# Recognition of a cyclic nucleotide-binding protein by a minibinder

The target is a protein from Gammaproteobacteria that contains a cyclic nucleotide-binding domain. Its site is a largely helical surface of aromatic, aliphatic and polar residues, faced here by a 70-residue minibinder.

Target sequence: MREGNTMKATGMERVHMLQNVPTFGGINDKVLSHLLSHSRTVEREAGEVIFREGDYTASMFVIEDGEVAIYKQKGGQDCLMVVLGEGECLGEMALFDYMPRSASALAQSDCRLIEITSQNLYDIYKQDMEQFALIQMNLGREIARRLRKADELCVKCPLKADADVKTFRQCQ

Starting binder: QFDDDEEVIFLAALNVIQFAKKDKDPEGVKKLIRLMSKQLGISEEDFRAALDEVYREYFGPGSFEEFLNS

In silico complex, binder last:
């Protein structure tokens, strides 16, 4: 049986996958189809870099297939923070603050990713501002949730004055 | 609870400012402010105040309203 010639079916599978990503929850098929038609597919072999801590790139990625490992350098050592899988996203912070990447992303396995740039989101702004507003609110909620999670792992208050010591000696 | 709401408002304001700087569209930005304030559950006036505060702190000089009308 041959399904390789059904581009519409593949496109709709990708749209539905995006709708299950928190960033795109509640976003209609038309907007997502247009986004996908203008976004890049990025393929990486296991061990290849997607982006490095300190890079000045402003895009997010959705993992369509494979696994991606997130590393952050602490005390001169690369520390594994998390491994992300299919349907998860990474790199979205750079779309908000336009600061350098806060962590490195490396393919843990062979990967296919959808790259969504700030220009791709700006095109949605021009196409359908209500959908753009919803995407931005979803992103903000996700970032706020992640900040709460990181805060729960850290002692909140006593070590602000010792932040330099922690940064200098941190790998634990 | 309030810290989470403030973070979302801050991120929403930052995003509006960044898109306004990229392709200044005063009428589009006014509509976006209305849509986002509705989603945030705050008044347009409060969101505009947040926009001016964030702009002044991170981009300045002046307010976001002054930037948009320049």

Every structure and verdict on binding comes from prediction, not measurement. Each candidate is compared with its parent, the best design so far. Residues numbered up to 70 below are the binder's, and higher numbers are the target's.

## The first two helices

The first candidate changes glutamate 7, which grazes the target's Ala144, to isoleucine. The substitution is a predicted gain for binding and is kept. Ile7 rests against Ala144, whose methyl group probably suits a hydrocarbon neighbour better than a carboxylate.

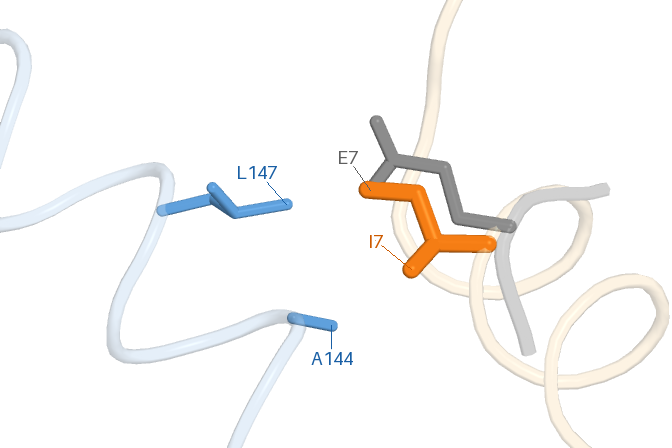
Glutamate 7 (gray) to isoleucine (orange), with the target's Ala144 and Leu147 in blue. The close-ups each come from a single predicted structure, whose polar contacts are dashed; the description keeps to bonds found in a majority of the models.

In helix 2, glycine 28, in faint contact with Tyr125 and Met129, changes to aspartate. Our model suggests that this greatly enhances recognition, and it joins the parent. Asp28 lies against Met129 and forms a salt bridge with Lys126, a likely source of the gain.

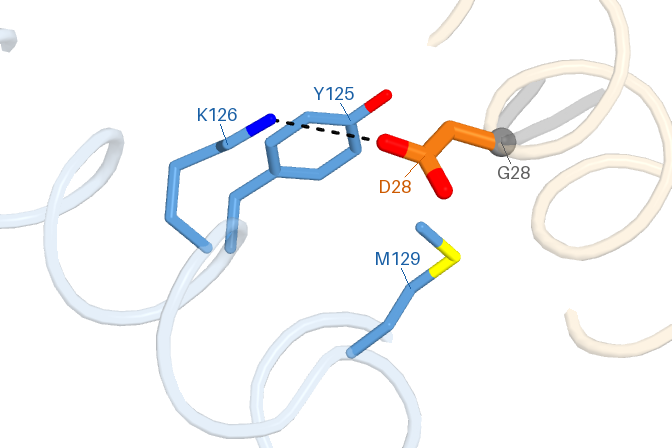
Glycine 28 to aspartate, beside the target's Tyr125, Lys126 and Met129.

Phenylalanine 10 has no lasting contact with the target. Should it change to tyrosine, recognition is expected to continue essentially unaltered, so the parent stands. Tyr10 finds no steady partner either.

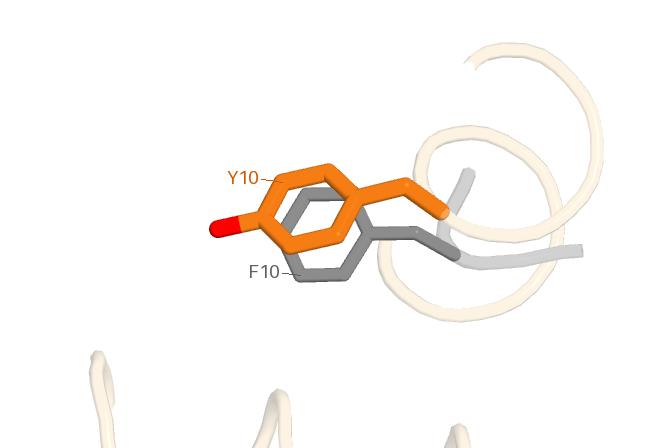
Phenylalanine 10 to tyrosine, with no target residue near enough to draw.

One candidate combines isoleucine 7 to glutamate, arginine 34 to lysine and glutamine 39 to asparagine. Ile7 touches Ala144, Arg34 has no stable partner, and Gln39 meets Met137 and makes a backbone hydrogen bond with Arg141. After these substitutions, predicted affinity is lower. The Ala144 and Met137 contacts persist, but the Arg141 bond is absent. No single change can be blamed from this comparison.

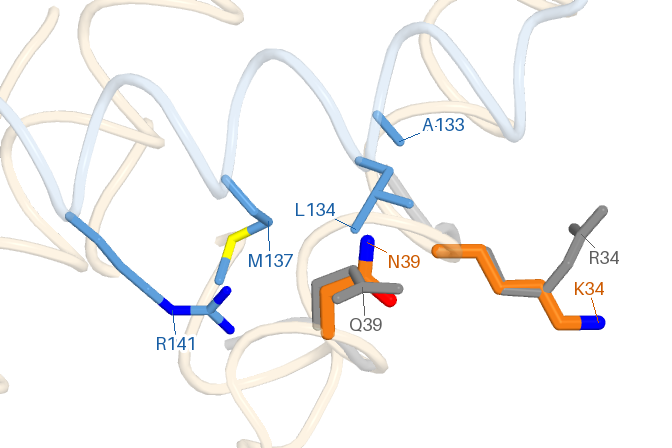
Glutamine 39 to asparagine and arginine 34 to lysine, with the target's Ala133, Leu134, Met137 and Arg141.

## Helix 1 along Phe96 and Gly140

Leucine 11, nestled among Met93, Phe96, Gly140 and Ile143, changes to valine. This binder is predicted to stick far less well than the parent. Val11 loses Met93, and the binder's Asp23 loses its salt bridge to Lys126. The shorter, β-branched side chain probably underfills this hydrophobic patch.

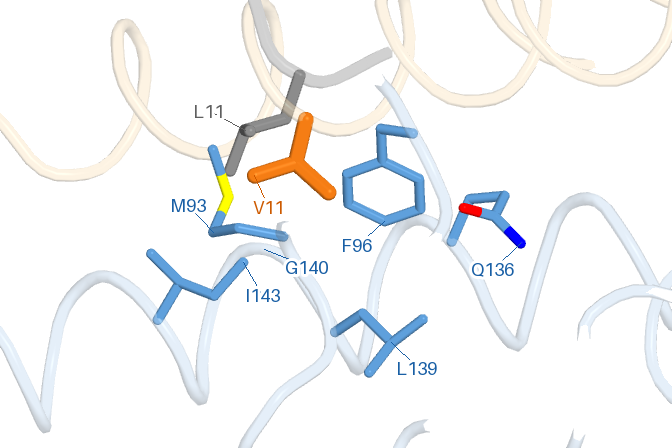
Leucine 11 to valine, among target residues including Met93, Phe96, Gly140 and Ile143.

Leucine 14 leans on Phe96. Changing it to glutamine is a computed loss for binding. Gln14 hydrogen-bonds to the backbone of Phe96, which apparently does not repay the lost nonpolar contact.

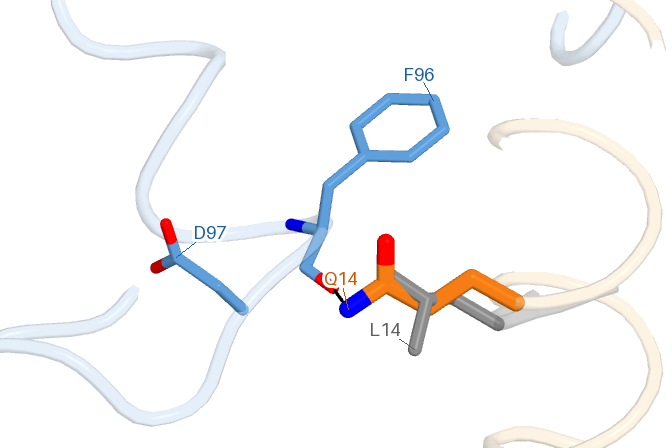
Leucine 14 to glutamine, beside the target's Phe96 and Asp97.

Asparagine 15, which touches Phe96, Phe132 and Gln136 and hydrogen-bonds to the last, changes to isoleucine. Our model suggests that this severely hinders recognition. Ile15 only brushes Phe132 and Gln136, and the binder shifts, bringing Phe10 onto the target and drawing Leu11 off Phe96 and Ile143. Poor shape may matter as much as lost polarity.

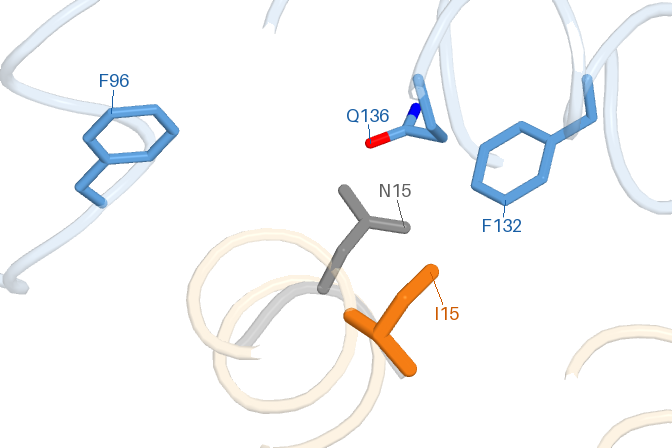
Asparagine 15 to isoleucine, with the target's Phe96, Phe132 and Gln136.

Valine 8 sits against Arg141. Should it change to arginine, recognition is expected to deteriorate sharply. The binder cannot be placed reliably, so its contacts are unknown, but crowding and repulsion from Arg141 are plausible causes.

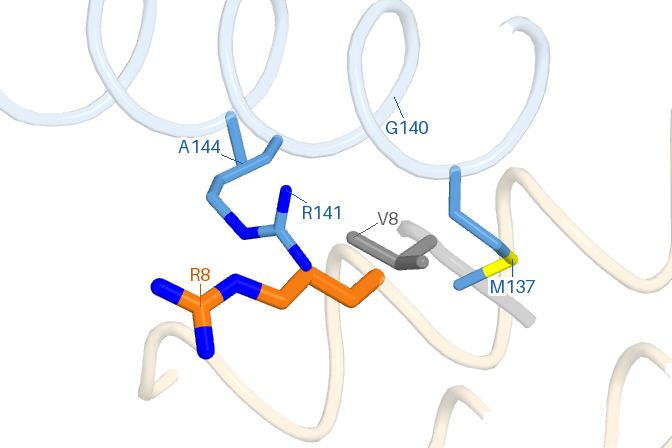
Valine 8 to arginine, with the target's Met137, Gly140, Arg141 and Ala144.

## The loop and its flanking helices

The next candidate changes leucine 14 to phenylalanine, phenylalanine 19 to leucine and aspartate 23 to tyrosine. Leu14 touches Phe96, Phe19 meets Leu121, Tyr122, Tyr125 and Phe132, and the loop's Asp23 bonds with Tyr122 and Lys126. After these substitutions, modelled affinity is much lower. Phe14 retains Phe96, Leu19 loses Leu121 and Tyr122, and Tyr23 simply rests on Tyr122. Both salt bridges to Lys126 vanish, which may contribute, though the effects cannot be separated.

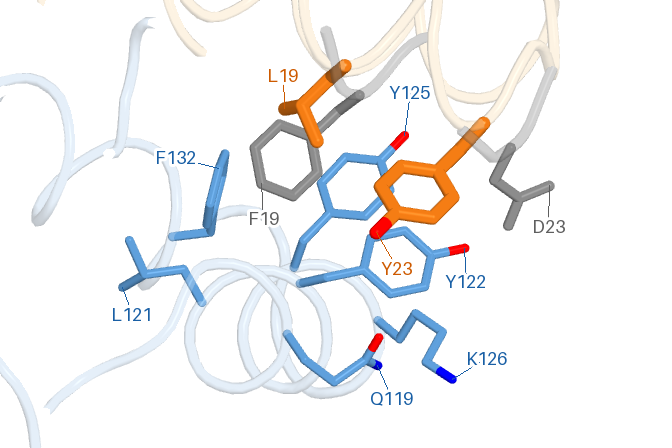
Phenylalanine 19 to leucine and aspartate 23 to tyrosine, near the target's Tyr122, Tyr125, Lys126 and Phe132.

Aspartate 23 to isoleucine comes with leucine 35 to lysine and leucine 40 to phenylalanine. In the parent, Asp23 holds Tyr122 and Lys126, Leu35 touches Met129 and Glu130, and Leu40 touches Met137. The binder bearing all three is predicted to stick far worse than the parent. No trustworthy arrangement emerges, so contacts cannot explain the result.

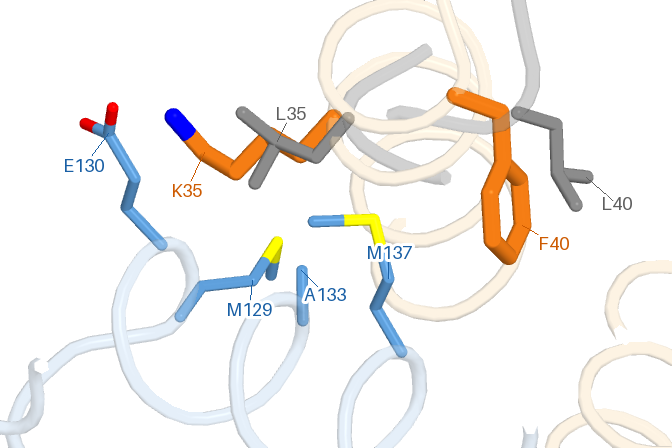
Leucine 35 to lysine and leucine 40 to phenylalanine, with the target's Met129, Glu130, Ala133 and Met137.

## The target helix from Gln136 to Arg148

Isoleucine 7, resting on Ala144, now changes to glutamate alone. This is a predicted loss for binding. Glu7 merely skims Ala144 and Leu147, supporting the inference that this surface prefers a nonpolar partner.

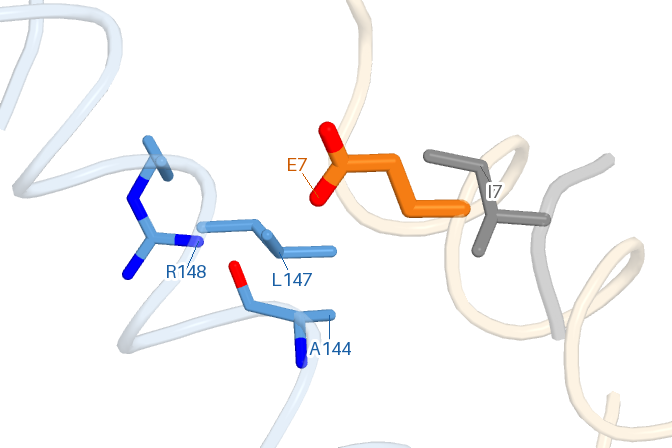
Isoleucine 7 to glutamate, beside the target's Ala144, Leu147 and Arg148.

Alanine 12, which has no consistent target contact, changes to methionine. Our model suggests that this enhances recognition, and it is carried forward. Met12 reaches Phe96, Gln136 and Met137, probably filling unused space. The binder's Asn15 loses its hydrogen bond to Gln136, so that bond appears dispensable.

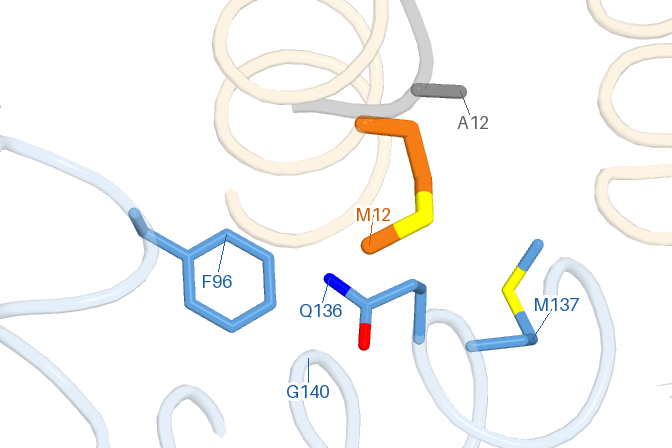
Alanine 12 to methionine, with the target's Phe96, Gln136, Met137 and Gly140.

## Helix 3 and the length of helix 1

Another candidate changes aspartate 4 to glutamate, phenylalanine 19 to methionine and leucine 51 to isoleucine. Asp4 touches Ala144 and pairs with Arg148, Phe19 meets Tyr122, Tyr125 and Phe132, and Leu51 has no regular target partner. Should all three be made, recognition is expected to improve, and this becomes the parent. The new residues keep the same partners, while the binder's Val8 gains Met137. The contacts do not reveal which substitution helps.

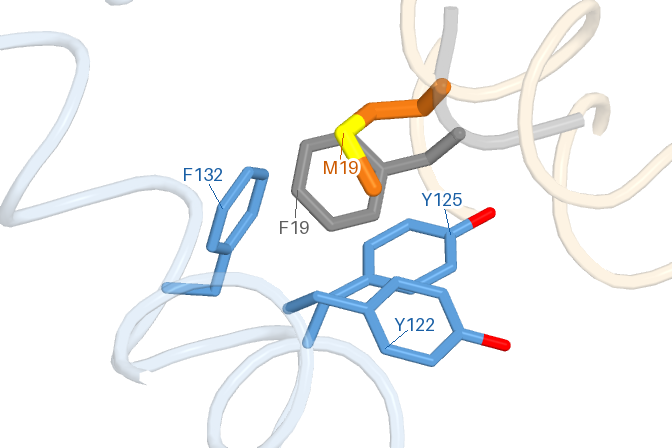
Phenylalanine 19 to methionine, among the target's Tyr122, Tyr125 and Phe132.

Tyrosine 58, in helix 3, makes no sustained target contact. After it changes to arginine, computed affinity is about the same, and the parent is retained. Arg58 hydrogen-bonds to the backbone of Arg169, and helix 1 picks up Val165 and Phe168. These contacts near the end of the target chain may be too mobile to help.

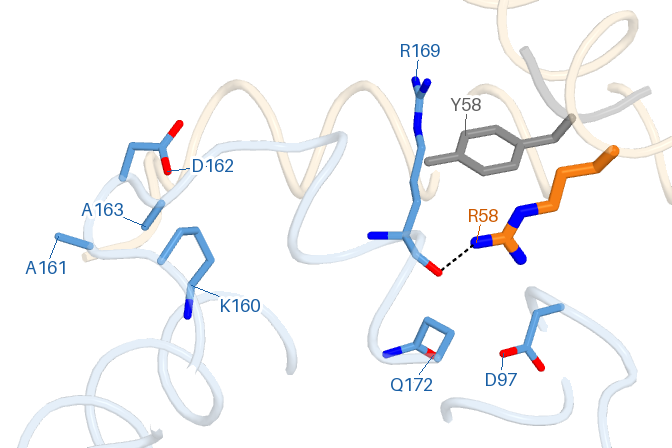
Tyrosine 58 to arginine, with target residues including Asp97, Asp162, Arg169 and Gln172.

Isoleucine 7 to tryptophan is combined with leucine 11 to isoleucine and aspartate 23 to tryptophan. Ile7 covers Ala144 and Leu147, Leu11 occupies the patch around Met93, and Asp23 bonds with Tyr122 and Lys126. This binder is predicted to stick much more weakly than the parent. Both tryptophans find additional neighbours, but the binder shifts, Ile11 misses Met93, and the salt bridges from positions 4 and 23 are lost. Together, the new shapes probably unseat the helix.

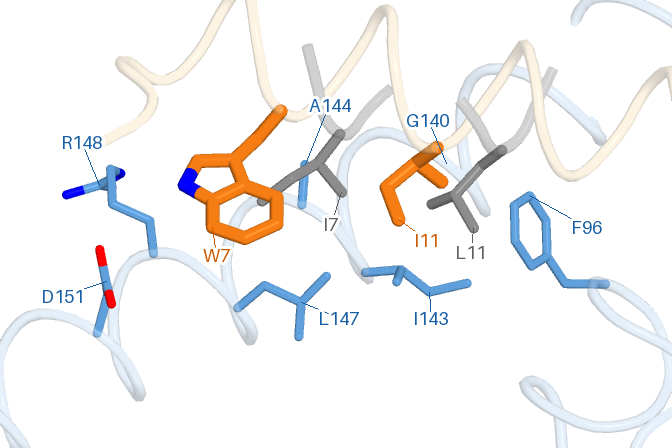
Leucine 11 to isoleucine and isoleucine 7 to tryptophan, near the target's Phe96, Ile143, Ala144, Leu147 and Arg148.

## The whole interface

The best design carries Glu4, Ile7, Met12, Met19, Asp28 and Ile51. It is predicted to bind far better than the starting binder, with a confidently modelled interface.

Final binder: QFDEDEIVIFLMALNVIQMAKKDKDPEDVKKLIRLMSKQLGISEEDFRAAIDEVYREYFGPGSFEEFLNS

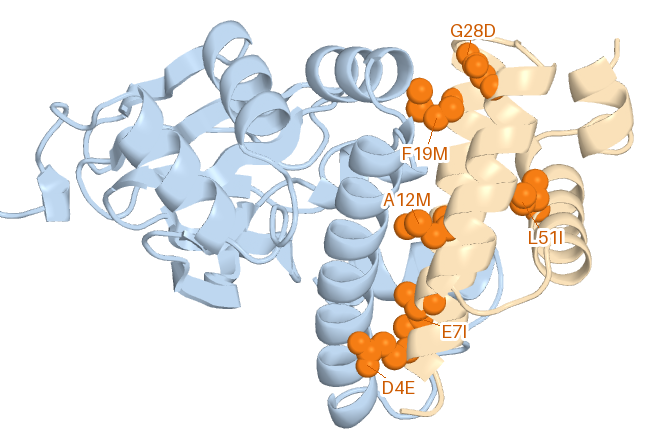
The final complex, with the target pale blue, the binder pale orange and side chains that differ from the start as orange spheres.

The predictions favor a nonpolar face on helix 1: isoleucine at 7 against Ala144 and Leu147, valine at 8, leucine at 11 reaching Met93, and methionine at 12 and leucine at 14 beside Phe96. Compact asparagine suits position 15, while methionine or phenylalanine at 19 fits the target's aromatic cluster. Helix 2 covers Met129 and Met137. Acidic residues flank this core, with position 4 facing Arg148 and positions 23 and 28 facing Lys126, although only Asp28 is tested alone.

The predictions disfavor glutamate at 7, arginine at 8, valine at 11, glutamine at 14 and isoleucine at 15, as well as the combinations that replace Asp23 with a hydrophobic or aromatic residue. They favor side chains that fill space or pair with a charge while leaving the binder seated as it is.